User: The surface this nanobody covers is mostly a stretch of beta strand, with flanking loops and part of a helix. The target is a dinitrogenase iron-molybdenum cofactor biosynthesis domain-containing protein from Chlamydiota.

Target sequence: MKILVPSQGEDIISKIDNHFAKAKHFIFMDTDKDVWEIFENEFIHEKHSGDKIANKAKDLKIDTFIVKNIGPHAFDILTNQGIKIFYYEKGSIKDAISKLKKNELSQMFKANKKHGAILGED

Starting nanobody: EVQLVESGGGVVQPGGSLRLSCAASGFTISSYSMYWYRQAAGIERELIATINSDGTPYYVDSVKGRFTISRDNSENTMYLQMNSLRAEDTGLYYCARRNRKGIGNFYWGQGTLVTVSS

The predicted pose of the binder on its target:
């Protein structure tokens, strides 16, 4: 699996970021090669950054995302390309990847960014 | 400046051995996953081996058991020991490191040529 995860920090023990498109960093993991790397989000200051991240993921043959929140446009781009999206509420990226390998994460079939956030929930 | 310089390529007979070196400058190799790629004439570069920052190696099936990736952190140098070489191992061998300032970018060396011929 080639996995991409928005990260609060610079290593695999960092926590998953709340934001898909505005995370400062992503962690890449290739589970077949047991290799991980950190990347800066090159699109963080751009309009439609979520769409640009999703299109970049296709070019890099990313097959899986683990996210806490994702908007509907990025969700649609990823899923239309055959990329699977899994939900992880909180914890380290290492834990998220471990749970994914054990089939312990829920696959998402719709975006969740607007759940509660637009309706004014605290 | 990040630089990668490969050496140790040459001409060998089938069944022979070579040891490739990748001298790194501008960064500490133990802080990054490092990669060996090869390119045969007329085809795209293919990954053959990796070593994680913690020293864990990976090999593609075609070289597993014949090639060994290693590093010497005091020399800031990565190695590829290639044993039981075959004609299909002929190609230009590159070391690489990912560029963390963008997804999917690499720094590449110039390559070192390995020719396996009888």
């Amino acid at each position: 699996m080639k996995i991409l995860v928005p990260s609060q920090g610079e290593d695999i023990i960092s926590k998953i970021d709340n934001h898909f498109a505005k995370a400062k960093h992503f962690i890449f993991m290739d589970t077949d090669k047991d290799v991980w790397e950190i990347f800066e989000n090159e699109f963080i200051h751009e309009k439609h950054s979520g769409d640009k991240i999703a299109n970049k993921a296709k070019d890099l043959k990313i097959d899986t995302f683990i996210v806490k929140n994702i908007g509907p446009h990025a969700f649609d781009i990823l899923t239309n390309q055959g990329i699977k999206i899994f939900y992880y509420e909180k914890g380290s990226i290492k834990d998220a990847i471990s749970k994914l390998k054990k089939n312990e994460l829920s696959q998402m079939f719709k975006a969740n960014k607007k759940h509660g956030a637009i309706l004014g929930e605290d | 400046e990040v630089q990668l310089v490969e050496s140790g390529g040459g001409v060998v007979q089938p069944g022979g051995s070579l040891r490739l070196s990748c001298a790194a400058s501008g960064f500490t190799i133990s802080s990054y996953s490092m990669y060996w790629y090869r390119q045969a004439a007329g085809i795209e570069r293919e990954l053959i081996a990796t070593i994680n920052s913690d020293g864990t190696p990976y090999y593609v099936d075609s070289v597993k058991g014949r090639f060994t990736i290693s590093r010497d952190n005091s020399e800031n140098t990565m190695y590829l020991q290639m044993n039981s070489l075959r004609a299909e191992d002929t190609g230009l061998y590159y070391c690489a490191r990912r560029n963390r300032k963008g997804i999917g970018n690499f720094y590449w060396g110039q390559g070192t040529l390995v020719t396996v011929s009888s």

How do they meet?

Reply: The binder's CDR1 and CDR2 loops lie along target residues Asp32 to Glu37, hydrogen bonding to exposed backbone. CDR3 covers the rest of that strand and reaches the target's helix at Lys56 and Leu60. Numbering is sequential along each chain, with no antibody scheme applied. All structures and binding effects here are computed predictions, not laboratory measurements.

User: Is the binder mutation Arg98→Ile predicted to make it stick better?

Reply: No, predicted binding gets worse. Arg98 in CDR3 rests against the target's Phe28, Glu37 and Phe39, whereas the mutant cannot be placed reliably. A short, branched isoleucine probably lacks the reach and charge that suit this aromatic and acidic patch.

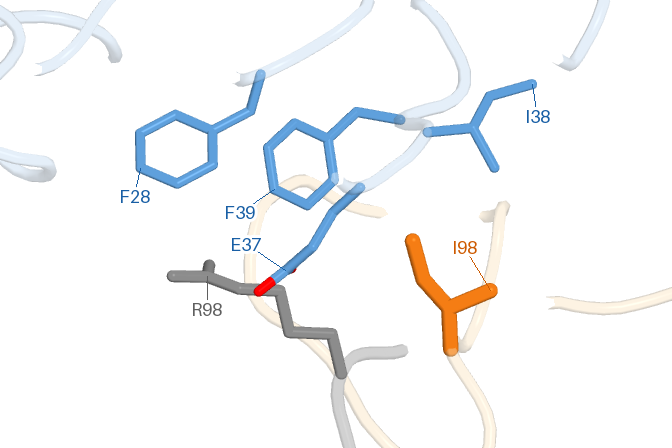
Arg98→Ile, with the old side chain gray, the new one orange, and target residues Phe28, Glu37, Ile38 and Phe39 blue. Each close-up shows one of several predicted models, with close polar atoms joined by dashes; the discussion ignores those that don't recur across predictions.

User: After Ile103→Leu, does the modelled binder attach better than before?

Reply: Yes, it is predicted to attach better, and this mutant becomes the running best. The CDR3 leucine still touches the target's Phe39, Lys56 and Leu60, but gives up Phe26 and a backbone hydrogen bond to Glu42. Elsewhere, binder Tyr35 gains a hydrogen bond to target Glu37, binder Asn52 gains one to the backbone of target Trp36, and binder Lys101 meets target Glu40. Binder Thr50 and Arg98 lose some packing. The benefit may come from the whole interface settling differently.

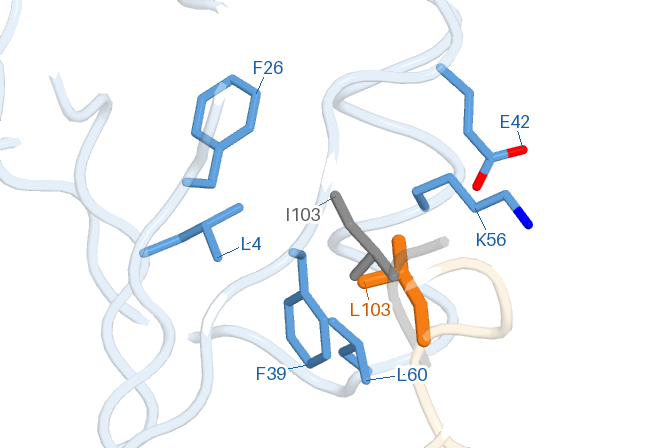
Ile103→Leu among target residues including Phe26, Phe39, Lys56 and Leu60.

User: Is Ser31→Thr + Asn52→Leu + Leu103→Ile expected to engage the target more strongly?

Reply: No, far less strongly in the prediction, with no dependable pose. Binder Ser31 has no steady contact, and position 103 returns to its earlier residue. Asn52 in CDR2 hydrogen bonds to the backbone of target Asp34 and Trp36, which a leucine side chain cannot do. That is a plausible cause, though the mutations are not separated here.

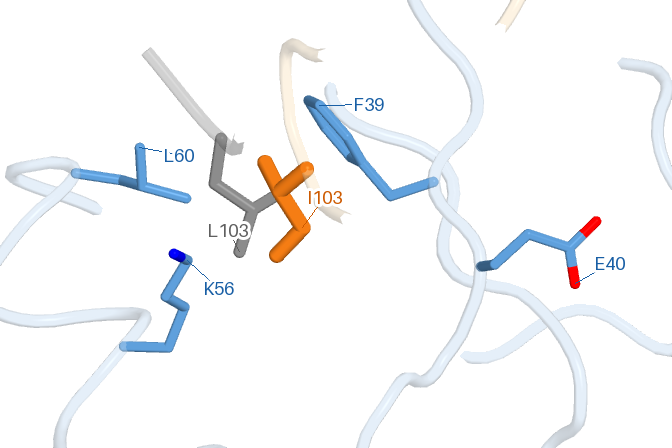
Leu103→Ile beside target Phe39, Glu40, Lys56 and Leu60.

User: Is Asn52→Leu + Ser53→Ile + Leu103→Asp modelled as stronger or weaker than the running best?

Reply: A much weaker predicted binder, without a settled position. Binder Ser53 only grazes target Trp36. The other mutations remove Asn52's hydrogen-bonding amide and bring a charge to the target's hydrophobic Phe39 and Leu60, and either could be costly.

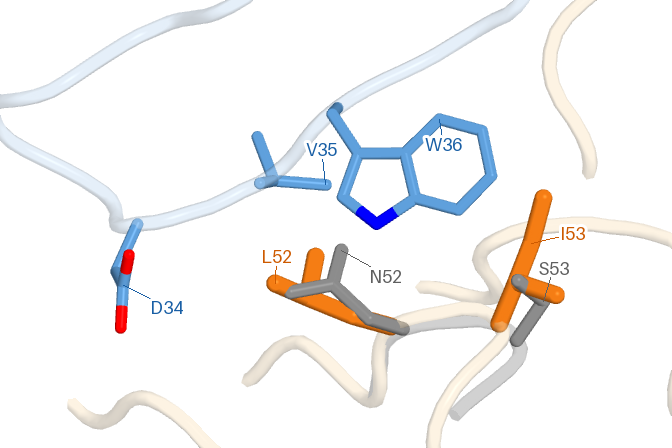
Asn52→Leu + Ser53→Ile laid onto the earlier pose, beside target Asp34, Val35 and Trp36.

User: Determine whether predicted binding rises after Arg100→Met.

Reply: No, predicted binding falls steeply. Arg100 in CDR3 lies against target Ile38, and with methionine no convincing complex forms. Methionine could supply similar packing, so the arginine's charged tip probably matters beside this acidic strand. In the starting design it forms a salt bridge with target Glu37.

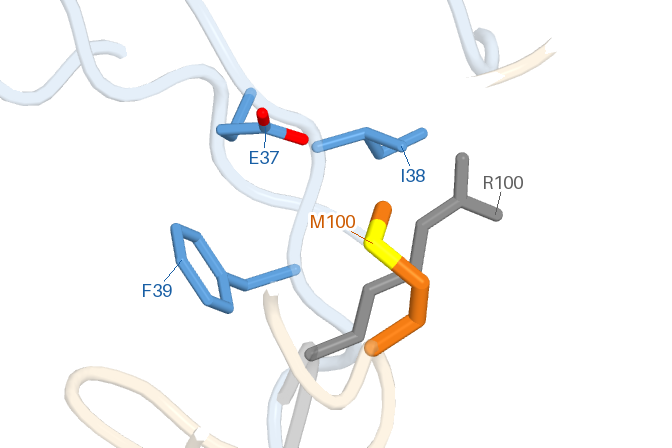
Arg100→Met beside target Glu37, Ile38 and Phe39.

User: Sort Thr56→His by prediction: stronger binder, weaker binder or no change.

Reply: No real change in predicted binding, so the running best keeps threonine. Thr56 in CDR2 brushes target Asp34, while histidine packs against it and adds a hydrogen bond. Binder Arg100 also gains a backbone hydrogen bond with target Glu40. Polar contacts like these may only repay the cost of displacing water.

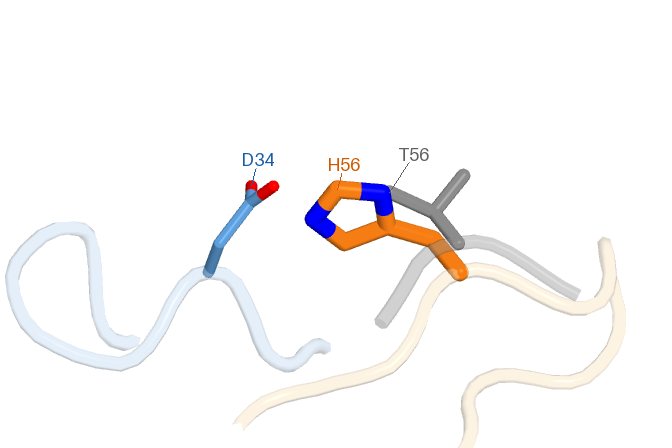
Thr56→His beside target Asp34.

User: Does Asn52→Met improve the predicted grip?

Reply: No, it makes predicted binding far worse. Asn52 nestles against target Val35 and Trp36 while bonding to the strand's backbone, and the mutant has no reliable pose. This mutation isolates the position, and suggests that a compact polar amide fits where a longer, nonpolar chain does not.

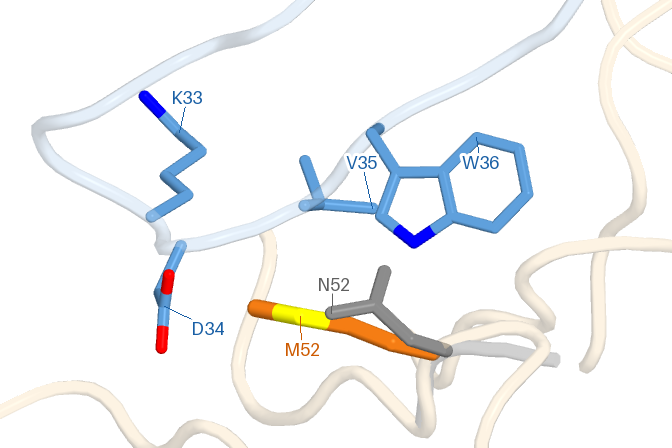
Asn52→Met laid onto the earlier pose, beside target Lys33, Asp34, Val35 and Trp36.

User: With Ser33→Arg, is the binder expected to attach better?

Reply: No, it is expected to attach much less well. Ser33 in CDR1 hydrogen bonds to the backbone of target Trp36, and the arginine mutant finds no clear placement. Although acidic target residues are nearby, there is probably no room for a large side chain so close to the strand.

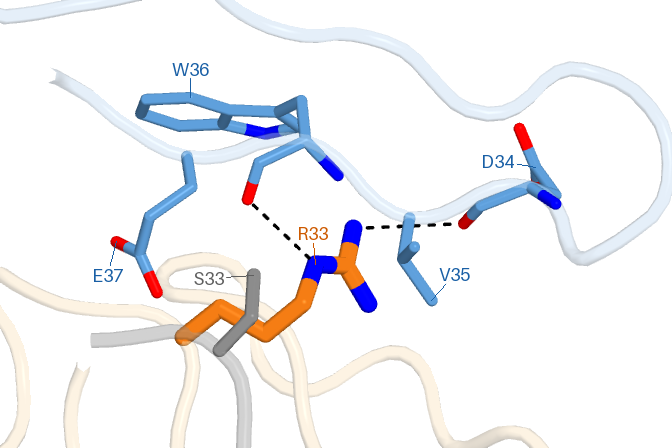
Ser33→Arg beside target Asp34, Val35, Trp36 and Glu37.

User: Will Tyr35→Val + Ser53→Tyr + Leu103→Glu let the modelled binder engage more strongly?

Reply: No, far less strongly by prediction, and its position becomes uncertain. Binder Tyr35 packs against target Val35 and hydrogen bonds to Glu37, using a ring and hydroxyl that valine lacks. The mutant also adds bulk near target Trp36 and puts a carboxylate where leucine meets target Phe39 and Leu60. Any of these could contribute.

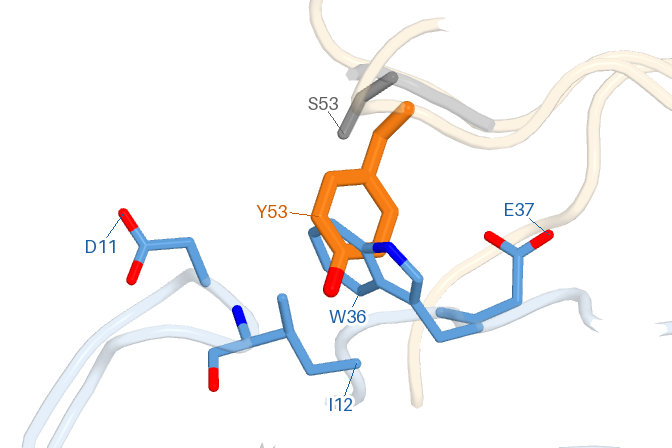
Ser53→Tyr laid onto the earlier pose, beside target Asp11, Ile12, Trp36 and Glu37.

User: Which describes Asn52→Tyr + Tyr58→Glu + Leu103→Ile, a stronger predicted binder or a weaker one?

Reply: A far weaker one, as computed, with no trustworthy pose. Besides losing Asn52's amide and reshaping position 103, it removes CDR2's Tyr58, which leans on target Lys33 and hydrogen bonds to the backbone of Asp32. Glutamate might be repelled by the target's aspartates there, but its share of the loss is unknown.

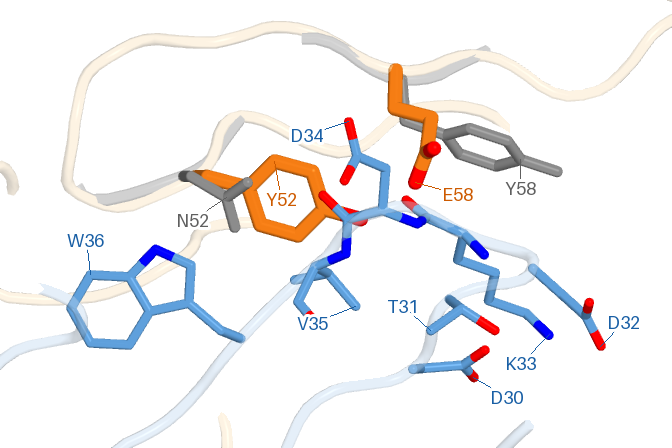
Asn52→Tyr + Tyr58→Glu laid onto the earlier pose, with target residues including Asp32, Lys33, Asp34 and Trp36.

User: Does computed binding rise after Arg100→Lys?

Reply: No, computed binding drops sharply. Arginine's contact with target Ile38 gives way to a complex that cannot be modelled with confidence. Lysine keeps the positive charge, so the site seems to need arginine's extra reach or its flat, hydrogen-bonding guanidinium group.

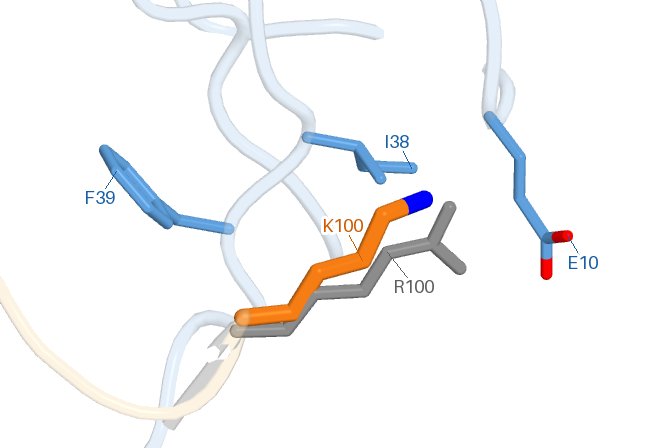
Arg100→Lys laid onto the earlier pose, beside target Glu10, Ile38 and Phe39.

User: Where do the predictions put Gly102→Asp: stronger, weaker or unchanged?

Reply: A much stronger predicted binder, and the new running best. Gly102 in CDR3 makes no lasting contact, whereas aspartate forms a salt bridge with Lys56 on the target's helix. Binder Arg100 regains its salt bridge with target Glu37, which loses its hydrogen bond from binder Tyr35, and binder Thr50 again touches target Val35. The new charge pair plausibly anchors CDR3 and helps its neighbours seat.

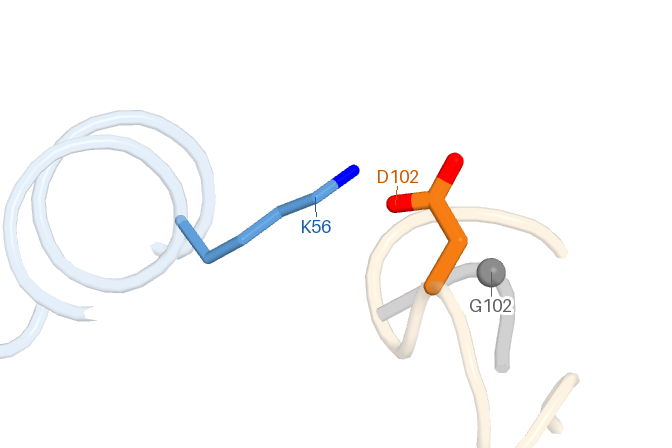
Gly102→Asp beside target Lys56.

User: Does Thr50→Leu make the binder stick better in the model?

Reply: No, modelled binding worsens. Thr50 in CDR2 sits against target Val35. Leucine keeps that contact and reaches target Lys33, but binder Tyr35 loses its own packing against Val35. The larger side chain may be crowding out its neighbour.

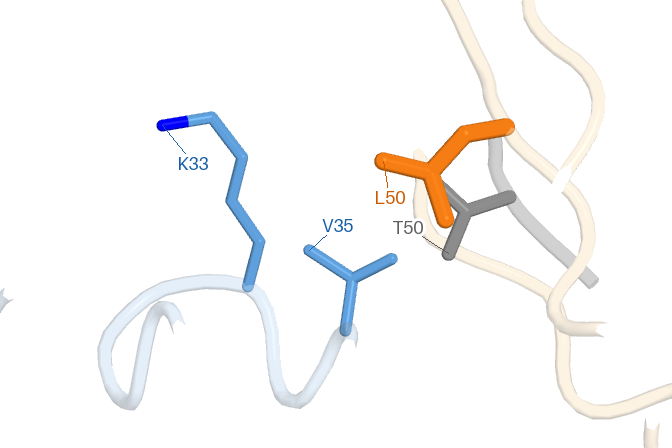
Thr50→Leu beside target Lys33 and Val35.

User: After Asn52→Tyr + Tyr58→Arg + Leu103→Ile, is predicted attachment any better?

Reply: No, predicted attachment is far poorer, with no well-defined pose. Arginine puts a positive charge where Tyr58 rests on target Lys33, and isoleucine replaces a leucine that now touches target Phe28, Glu37, Phe39 and Leu60. Losing Asn52's bonds to the strand is again a suspect, since every mutant lacking it fares badly, but it is not isolated here.

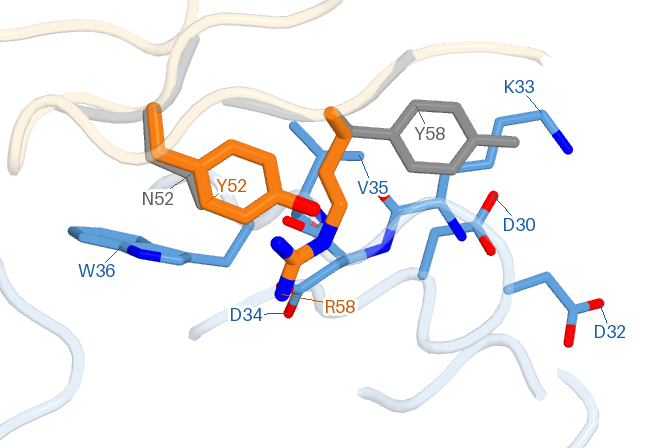
Asn52→Tyr + Tyr58→Arg laid onto the earlier pose, with target residues including Asp32, Lys33, Asp34 and Trp36.

User: Will Tyr58→Thr give stronger predicted engagement?

Reply: No, it is predicted to engage less strongly. Threonine hydrogen bonds to the backbone of target Lys33 and touches Asp34, but the tyrosine's packing against Lys33 is gone. A broad ring against lysine's long carbon chain is apparently worth more than those replacements.

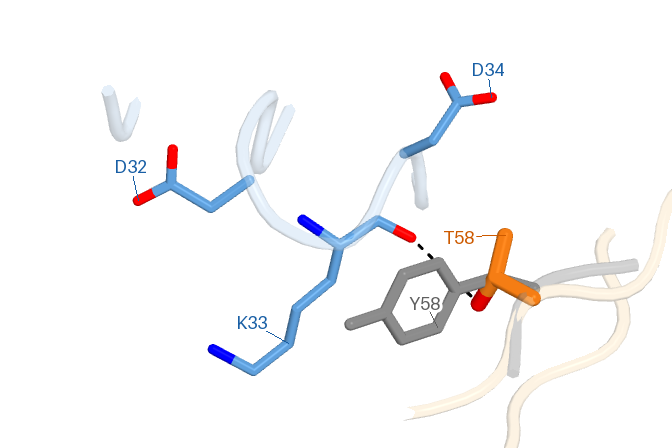
Tyr58→Thr beside target Asp32, Lys33 and Asp34.

User: Is Ile29→Phe + Pro57→Thr + Leu103→Ile computed to be stronger or weaker than the running best?

Reply: A stronger predicted binder, so all three mutations carry forward. Binder position 29 in CDR1 has no steady target contact before or after, and Thr57 in CDR2 only skims target Asp34, where proline has no steady contact. Ile103 meets target Phe28, Glu37, Phe39 and Leu60, just as leucine does. Binder Thr50 gains a hydrogen bond to the backbone of target Lys33, perhaps through altered loop shape, but the contacts do not reveal which mutation helps.

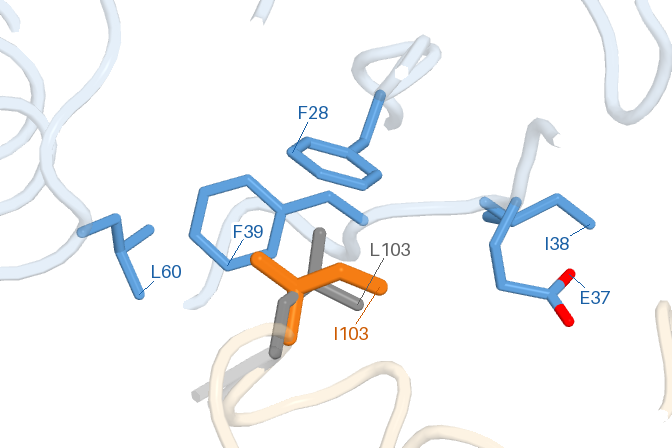
Leu103→Ile beside target Phe28, Glu37, Ile38, Phe39 and Leu60.

User: Determine whether modelled binding rises after Arg100→Gly.

Reply: No, modelled binding falls a long way. Arg100 now lies along target Glu37, Ile38 and Glu40, with a salt bridge to Glu37 and a backbone-to-backbone hydrogen bond with Glu40. The mutant has no credible placement. Glycine removes the side chain and may also loosen the loop.

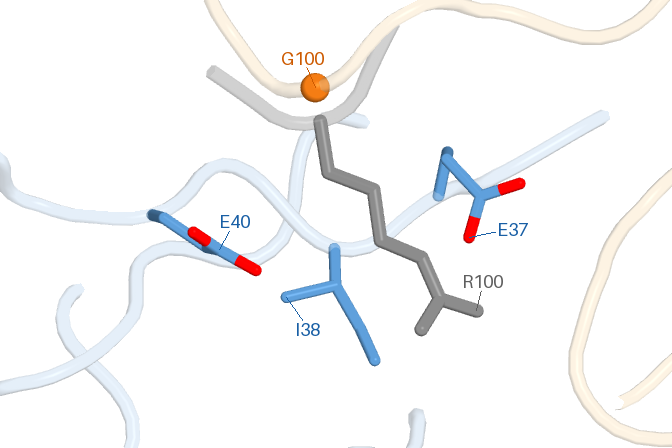
Arg100→Gly laid onto the earlier pose, beside target Glu37, Ile38 and Glu40.

User: Classify the prediction for Arg100→Ser: stronger, weaker or no change.

Reply: A far weaker predicted binder, again lacking a reliable pose. Serine is polar, but it is probably too short to cover target Ile38 and Glu40, and it has no charge to pair with Glu37.

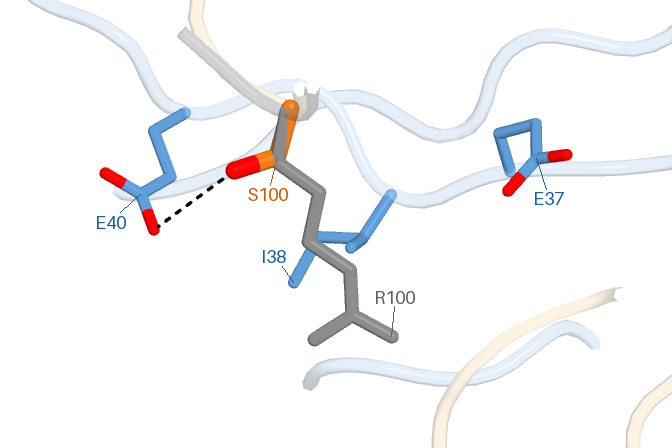
Arg100→Ser beside target Glu37, Ile38 and Glu40.

User: Which design comes out best overall?

Reply: The one carrying Ile29→Phe + Pro57→Thr + Gly102→Asp, with position 103 back at isoleucine. Its predicted binding is far better than the starting design's, and its interface is modelled with moderate confidence.

Final sequence: EVQLVESGGGVVQPGGSLRLSCAASGFTFSSYSMYWYRQAAGIERELIATINSDGTTYYVDSVKGRFTISRDNSENTMYLQMNSLRAEDTGLYYCARRNRKDIGNFYWGQGTLVTVSS

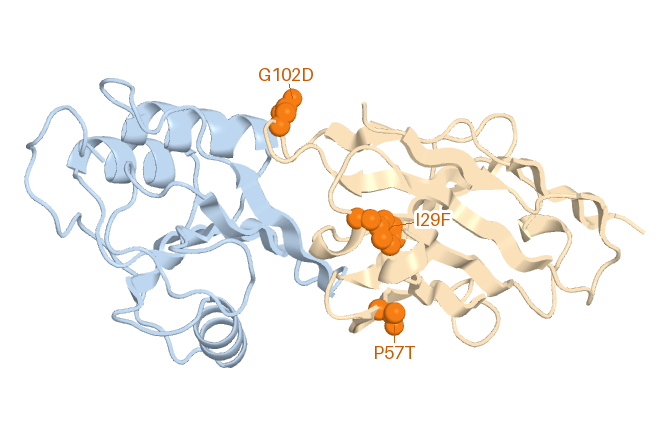
The final complex, with the target pale blue, the binder pale orange, and side chains that differ from the start as orange spheres.

User: What does this target want from a binder?

Reply: The predictions favor small polar side chains at binder Ser33 and Asn52, which hydrogen bond to the target strand's backbone. Beside them, a compact Thr50 and an aromatic Tyr35 share target Val35, while the ring of binder Tyr58 covers target Lys33.

In CDR3, they favor matched charges, with Arg100 facing target Glu37 and Asp102 facing target Lys56. They also favor the long Arg98 across target Phe28 and Glu37, and leucine or isoleucine at 103 against target Phe39 and Leu60.

The predictions argue against bulk at binder positions 33 and 50, hydrophobic replacements for Asn52, and shortening Arg98 or Tyr58. No tested substitute serves for Arg100, even lysine. Acidic residues at 103 also look unfavorable, though they appear only alongside other mutations.